Student: The target is a thioredoxin domain-containing protein from Bacteroidota, possibly just one domain of it: MKRLAFILLLMVSGFACTQAQTMPETIAPFKILTTKDQNLTPADLPKNKPVVLIYFAPDCPHCQKLIRELKPDMDKLKKFEVVMITFTDIRMVKTFENDYGLDKYPNFILGTEGYTYTVQRYYQLKHTPFVAIYGKNGQLQQYFDKAPEGKDVIAALKKV

The starting design is an 84-residue minibinder: RDPQEEFRRLQRFLREFFQFEQQLQQQGQQQGQQGDRQRRRQQYQQWFRQYRQRFGDDDPDIQRAFEQLMEAQQDPWYQEFLRQ

A model of the two together, with the target as the first chain:
Amino acid sequence: MKRLAFILLLMVSGFACTQAQTMPETIAPFKILTTKDQNLTPADLPKNKPVVLIYFAPDCPHCQKLIRELKPDMDKLKKFEVVMITFTDIRMVKTFENDYGLDKYPNFILGTEGYTYTVQRYYQLKHTPFVAIYGKNGQLQQYFDKAPEGKDVIAALKKV
Amino acid sequence: RDPQEEFRRLQRFLREFFQFEQQLQQQGQQQGQQGDRQRRRQQYQQWFRQYRQRFGDDDPDIQRAFEQLMEAQQDPWYQEFLRQ
Repeated sequence: MKRLAFILLLMVSGFACTQAQTMPETIAPFKILTTKDQNLTPADLPKNKPVVLIYFAPDCPHCQKLIRELKPDMDKLKKFEVVMITFTDIRMVKTFENDYGLDKYPNFILGTEGYTYTVQRYYQLKHTPFVAIYGKNGQLQQYFDKAPEGKDVIAALKKV
Repeated sequence: RDPQEEFRRLQRFLREFFQFEQQLQQQGQQQGQQGDRQRRRQQYQQWFRQYRQRFGDDDPDIQRAFEQLMEAQQDPWYQEFLRQ
């Protein structure tokens, strides 16, 4: 019995290991400093509103491209709270927000997790940008961990 | 510098650091004293010297990330996050 259970466990673990890493079903337990100089956690997000979490770096070309590609479709993001998280100094985040005109969109929250790297750890990130979409019930609907194009993100948002 | 290569180096460092941190957290639950904090600090410093030697990594950004994570060890929110 122990040898059979061990073999079964290895087979299941083997399949999980050969497919992309498993994403948590709920949003990261982040604490970020926002561009409005406020600390924010998931408990501060609007209740019963779907959420898009975007992990980025201000100097990342794929992150910059994603934001440019999303800008024509900001009307399709309005029903979501969009939380953009990085690890860089808050001054770089403020510059990014202003450069891309994101301060005009009240559903966008930009901030940094700073020195804890807890969000990167939670999702085991290997690339930026990372995008995770959560429904009203707080459950993961879809994620992108390999530099998605804006059209693919928008298509996923329409299903939520 | 190539931003993608810089991010990959950071991710390698963080993966190795978090694995070592997890090992120390398991040991720290058994020991738990103020003297253990100083020992843990020395263990992190020794681990980082070995990390740099093993990967040939003298990147100032990696040094900064290590120093930032050592500061994070004193943050009560970070310690509570690790307990979850």

Where do they meet?

Tutor: The target offers P61, T118, Q120, R121 and Y122 on helices, and P29, F30, K31, D59, F87, Y115, T116, Y117 and the stretch from L125 to T128 on loops. The binder meets this site with helices 1, 3 and 4. All structures here are models, so every binding outcome is a prediction too. Each step is compared with the baseline, the best design so far.

Student: The first step swaps D to E at position 75 and L to M at position 82. Loop residue D75 hydrogen-bonds to target Y115, and L82, on helix 4, grazes target R121. Is this a better binder?

Tutor: No, it's predicted to be poorer, so the baseline stays. M82 rests against R121, but E75 finds no lasting partner, and binder W77 and Y78 lose target T118. Those losses may outweigh the gain.

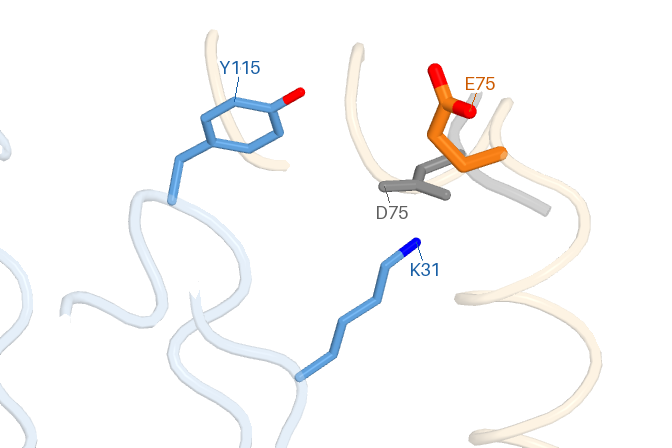
D to E at position 75 near target K31 and Y115, with the old side chain gray, the new one orange and target residues blue. These views use one predicted model apiece and draw its polar contacts as dashes; only those that persist from model to model count as bonds in the text.

Student: Next come A to L at position 65 and F to Y at position 81. A65, on helix 3, brushes target Y117, while F81, on helix 4, lies against target P29, T118 and R121. Better, worse or a tie?

Tutor: Far worse, as predicted, with no reliable placement on the target. Leucine may crowd a tight spot, or the added hydroxyl may not suit F81's niche.

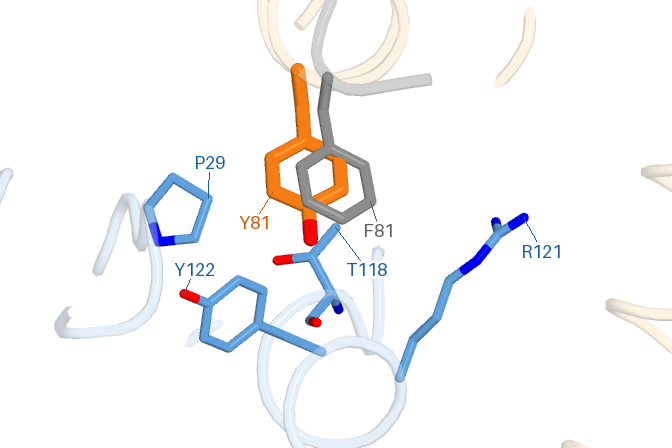
F to Y at position 81, overlaid on the baseline pose, with target P29, T118, R121 and Y122.

Student: Take L to Y at position 14 with F to T at position 81. L14, on helix 1, touches target Y117, and F81 has those same three partners. Does that strengthen, weaken or preserve binding?

Tutor: It weakens it greatly, by this estimate, and the binding mode is uncertain. Threonine cannot cover what a phenyl ring does, though the bulkier Y14 could also be responsible.

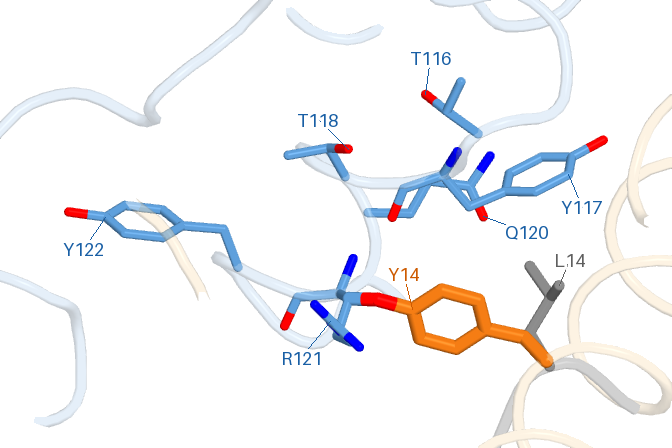
L to Y at position 14, with target Y117, Q120 and R121.

Student: Can I order Q to E at position 45 and D to E at position 61 without losing binding? They sit on helices 2 and 3, neither in steady contact with the target.

Tutor: Yes, binding is expected to improve, and both swaps enter the baseline. Neither glutamate reaches the target, though binder W77 gains target F30. The contacts don't show why these swaps help.

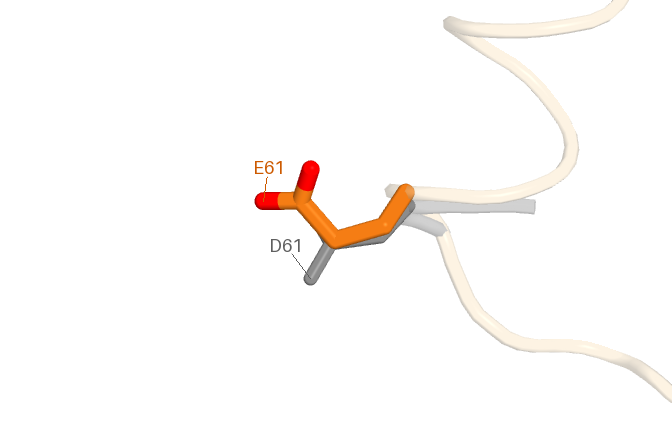
D to E at position 61, with no target residue close enough to draw.

Student: True or false: R to M at position 1 with W to Y at position 77 boosts affinity. R1 has no regular partner, while W77, on helix 4, lies across target F30, K31, T116 and T118.

Tutor: False; predicted affinity falls sharply. No dependable pose emerges, so I can't trace the loss to either swap.

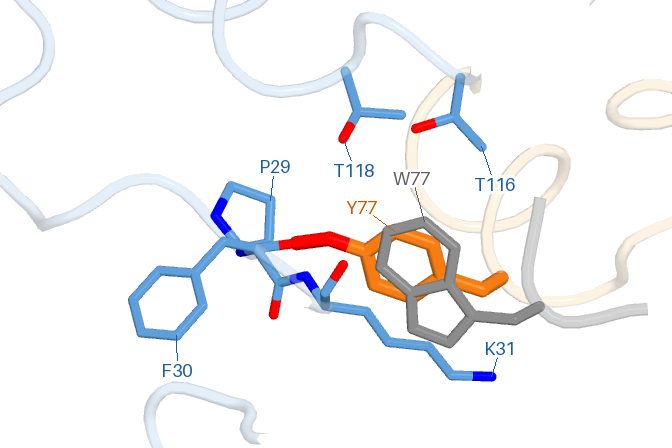
W to Y at position 77, with target P29, F30, K31, T116 and T118.

Student: Now E to Q at position 6, Q to E at position 63 and D to E at position 75. E6 sits near target D59, a like charge, Q63 has no partner, and D75 touches and hydrogen-bonds to target Y115. Does this beat the baseline?

Tutor: No, it's modelled as a much poorer binder. Q6 and E63 make no lasting contacts, and E75 keeps the hydrogen bond. However, binder W77 loses target F30, and binder Y78 loses target T118 and R121. A loosened helix 4 may cost more than removing the repulsion gains.

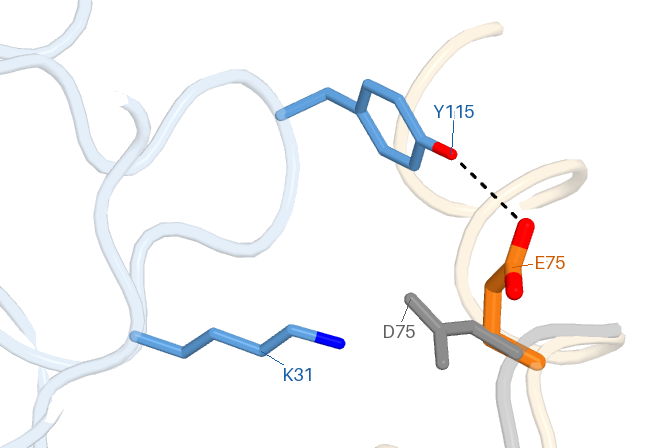
D to E at position 75, with target K31 and Y115.

Student: How would you tag F to I at position 7 with A to Q at position 72? F7, on helix 1, nestles among target F87, Q120, K126, H127 and T128. A72, on helix 3, touches target Y115.

Tutor: Much worse, in the prediction, and without a convincing pose. Isoleucine probably cannot fill the ring's space, and glutamine may be too long for position 72.

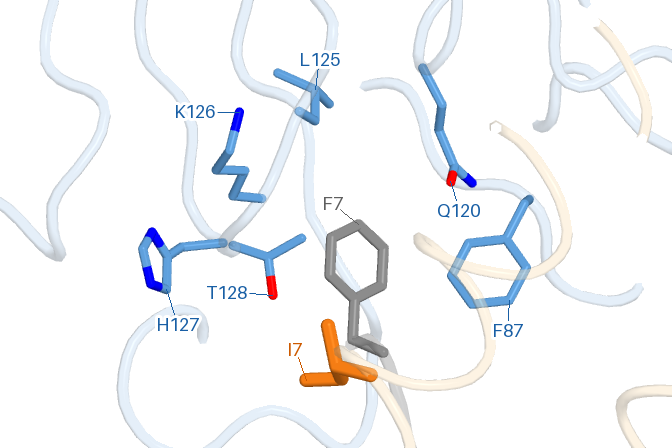
F to I at position 7, overlaid on the baseline pose, with target F87, Q120 and L125 to T128.

Student: What's your estimate for D to F at position 75 and W to Q at position 77? D75 bonds to target Y115, and W77 covers target F30, K31, T116 and T118.

Tutor: Computed binding weakens a great deal, and the binder's placement is unresolved. Losing both a hydrogen bond and a broad aromatic surface is a plausible cause.

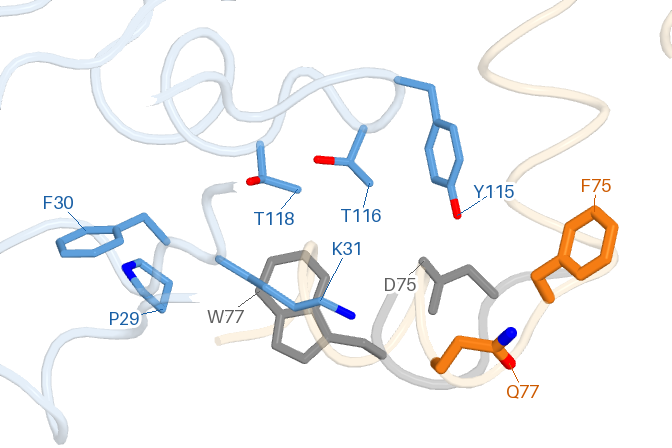
D to F at position 75 and W to Q at position 77, overlaid on the baseline pose, with target F30, K31, Y115, T116 and T118.

Student: Is it safe to order R to E at position 8 and E to Q at position 16? Both are on helix 1, with no steady target contact.

Tutor: Yes, predicted binding improves, and both carry forward. E8 just reaches target K126 and H127, while Q16 has no partner. An acid probably suits the lysine's neighborhood better than arginine does, though the swaps aren't separated.

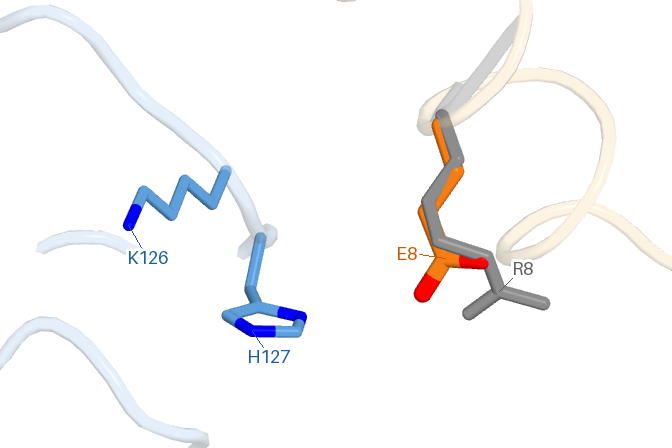
R to E at position 8, with target K126 and H127.

Student: True or false: affinity rises with F to Y at position 48, D to E at position 75 and W to Y at position 77. F48, on helix 2, has no target partner. D75 still holds target Y115, and W77 its four neighbors.

Tutor: True, modelled affinity goes up, and all three join the baseline. Y77 keeps those neighbors and adds hydrogen bonds to target T118 and the backbone of P29 and K31. E75 only skims target T116, and Y48 makes no steady contact. Binder P3, F81 and Q84 gain target D59, Y122 and P29 respectively, while binder Q68 and Y78 each lose a hydrogen bond.

The new hydroxyl plausibly anchors helix 4. Yet the swaps at 75 and 77 each appeared in losing steps, so the combination may matter.

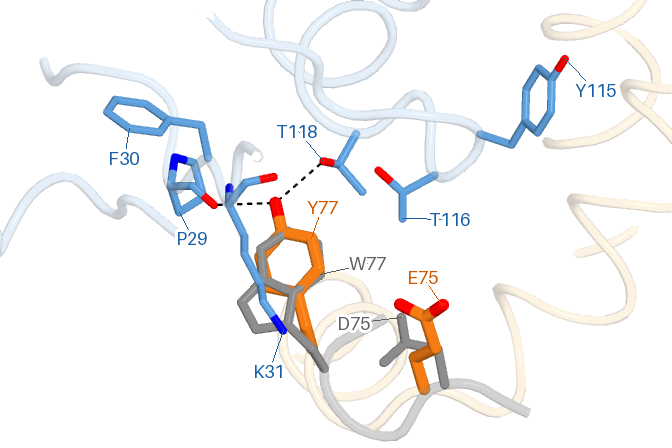
W to Y at position 77 and D to E at position 75, with target P29, F30, K31, Y115, T116 and T118.

Student: Consider L to F at position 10, Q to N at position 11 and Y to F at position 78. L10 touches target F87 and Y117, Q11 bonds to target Q120 and touches L125, and Y78 rests on target T116 and T118. A better binder?

Tutor: No, a far poorer one by prediction, with no trustworthy pose. Extra bulk at 10, shorter reach at 11 or the missing hydroxyl at 78 could each contribute.

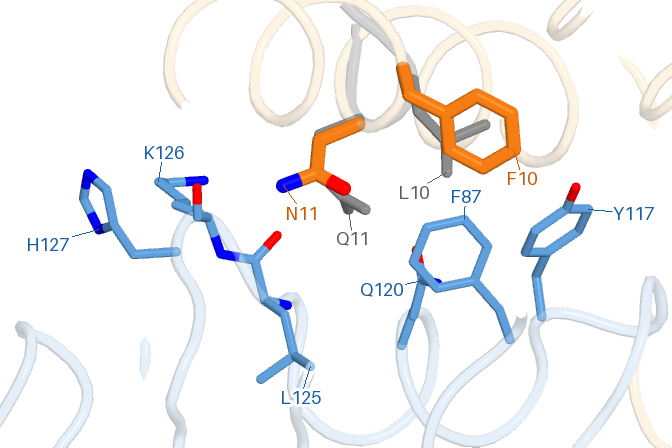
L to F at position 10 and Q to N at position 11, overlaid on the baseline pose, with target F87, Y117, Q120 and L125.

Student: Tag E to R at position 8 with Y to W at position 77. E8 brushes target K126 and H127, and Y77 bonds to target P29, K31 and T118.

Tutor: Predicted far worse. R8 has no steady partner, and W77 keeps only target T116. Binder Q68 regains its bond to target Y117, but that apparently cannot offset the lost tyrosine bonds and returning positive charge.

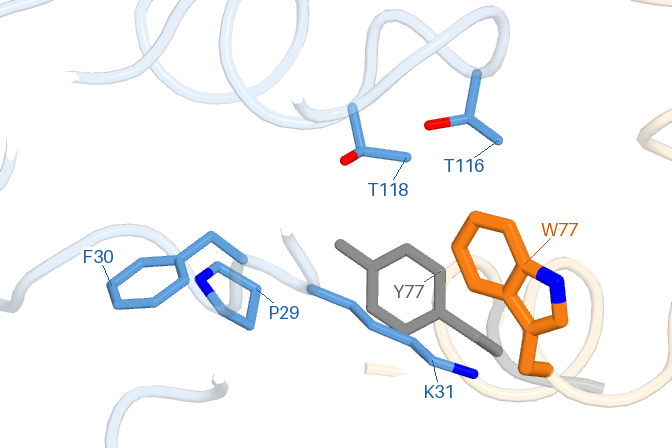
Y to W at position 77, with target P29, F30, K31, T116 and T118.

Student: What about L to Y at position 10, E to N at position 21 and Y to A at position 78? L10 meets target F87 and Y117, E21 forms a salt bridge with target R121, and Y78 covers target T116 and T118. Stronger, weaker or unchanged?

Tutor: Much weaker, by this estimate, and the model settles on no clear pose. Giving up a charge pair and a ring while enlarging position 10 offers several possible causes.

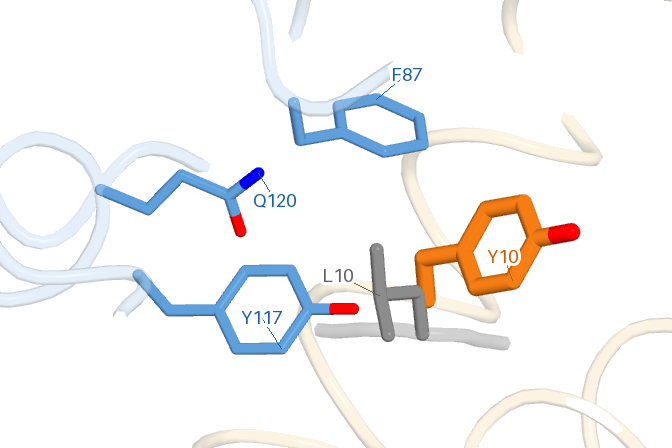
L to Y at position 10, with target F87, Y117 and Q120.

Student: Could I order F to Y at position 7, L to Y at position 10 and F to Y at position 81 without losing binding? F7 and L10 share target F87, and F81 touches target P29, T118, R121 and Y122.

Tutor: No, binding is expected to drop steeply, and the pose is in doubt. These nonpolar positions may offer hydroxyls neither room nor partners.

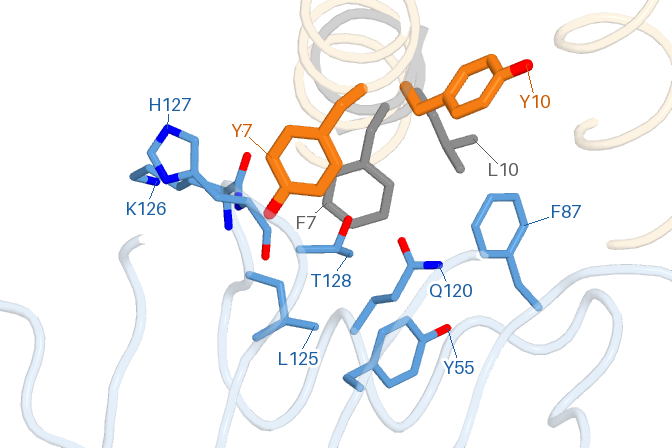
F to Y at position 7 and L to Y at position 10, overlaid on the baseline pose, with target F87, Q120 and L125 to T128.

Student: True or false: F to Y at position 18 with R to W at position 64 boosts affinity. F18, on helix 1, leans on target R121, and R64, on helix 3, grazes target Y115.

Tutor: False; computed affinity goes down. Y18 keeps R121, adds Y117 and bonds to the Y115 backbone, and W64 lies against Y115. But the binder shifts, and its F7 loses target F87 and Q120. The local gains seem to come at that anchor's expense.

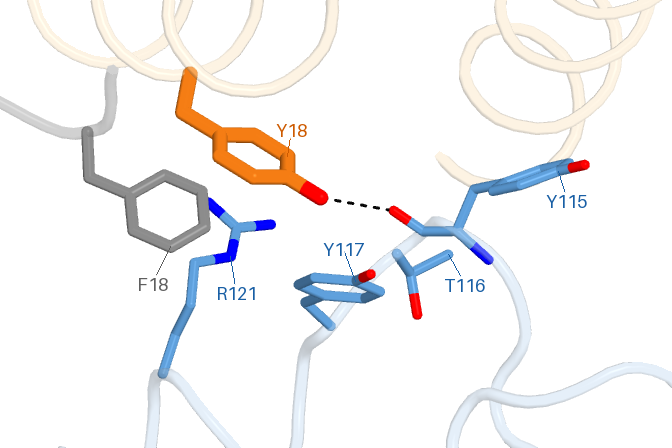
F to Y at position 18, with target Y115, T116, Y117 and R121.

Student: Does F to W at position 7 with Y to W at position 77 make a better binder? F7 touches target F87, Q120 and L125 to T128, and Y77 bonds to target P29, K31 and T118.

Tutor: No, it's predicted to be much poorer. W7 retains only F87, and W77 touches target K31, T116 and T118 without hydrogen bonds. Binder L10 also loses target Y117. Despite some new contacts on helix 3, tryptophan appears to fit less well at both sites.

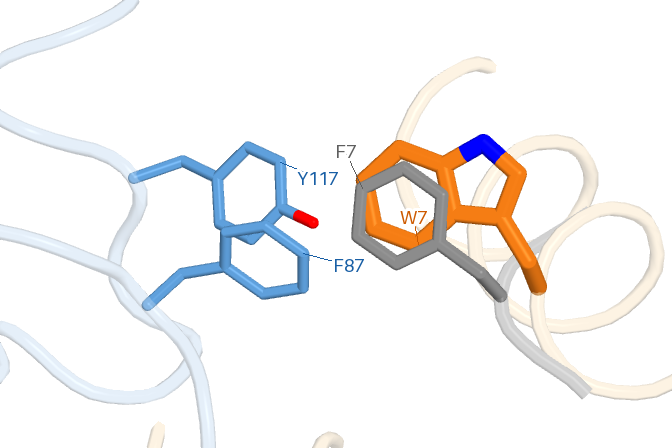
F to W at position 7, with the old binder overlaid on the new pose, beside target F87 and Y117.

Student: Tag Q to E at position 4, Y to E at position 78 and F to N at position 81. Q4 bonds to the backbone of target K126 and touches H127. Y78 and F81 cover the target around T118.

Tutor: Far worse, as modelled, with no credible pose. Replacing two rings with polar side chains probably strips helix 4 of packing, and glutamate cannot donate a hydrogen bond as glutamine can.

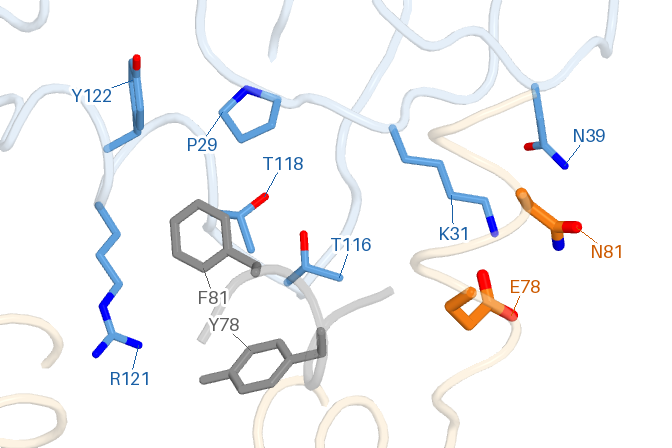
F to N at position 81 and Y to E at position 78, overlaid on the baseline pose, with target P29, T116, T118, R121 and Y122.

Student: Which design is best overall?

Tutor: The one from step 10, carrying E8, Q16, E45, Y48, E61, E75 and Y77. It is predicted to bind far better than the start, with a confidently modelled interface.

Its sequence is: RDPQEEFERLQRFLRQFFQFEQQLQQQGQQQGQQGDRQRRRQQYEQWYRQYRQRFGDDDPEIQRAFEQLMEAQQEPYYQEFLRQ

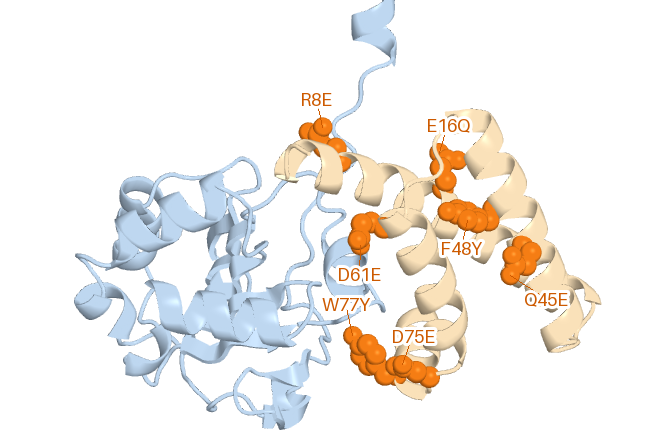
The final complex, with the target pale blue, the binder pale orange and side chains that differ from the start as orange spheres.

Student: So what does this target want from a binder?

Tutor: The predictions favor two aromatic anchors. On binder helix 1, phenylalanine at 7 fits between target F87 and the loop from L125 to T128. On helix 4, tyrosine at 77 combines packing with hydrogen bonds, at least alongside E75 and Y48, while Y78 and F81 cover the area around target T118.

Between the anchors, the favored design sets leucines at 10, 14 and 69 against target Y117 and keeps alanines at 65 and 72. Binder glutamines at 4 and 11 supply hydrogen bonds, E21 pairs with target R121, and E8 lies near target K126.

The predictions discourage replacing F7 or F81, enlarging L10, removing the rings at 77 and 78, or adding contacts that displace an anchor. Since every step combines swaps, these single-position preferences remain inferences.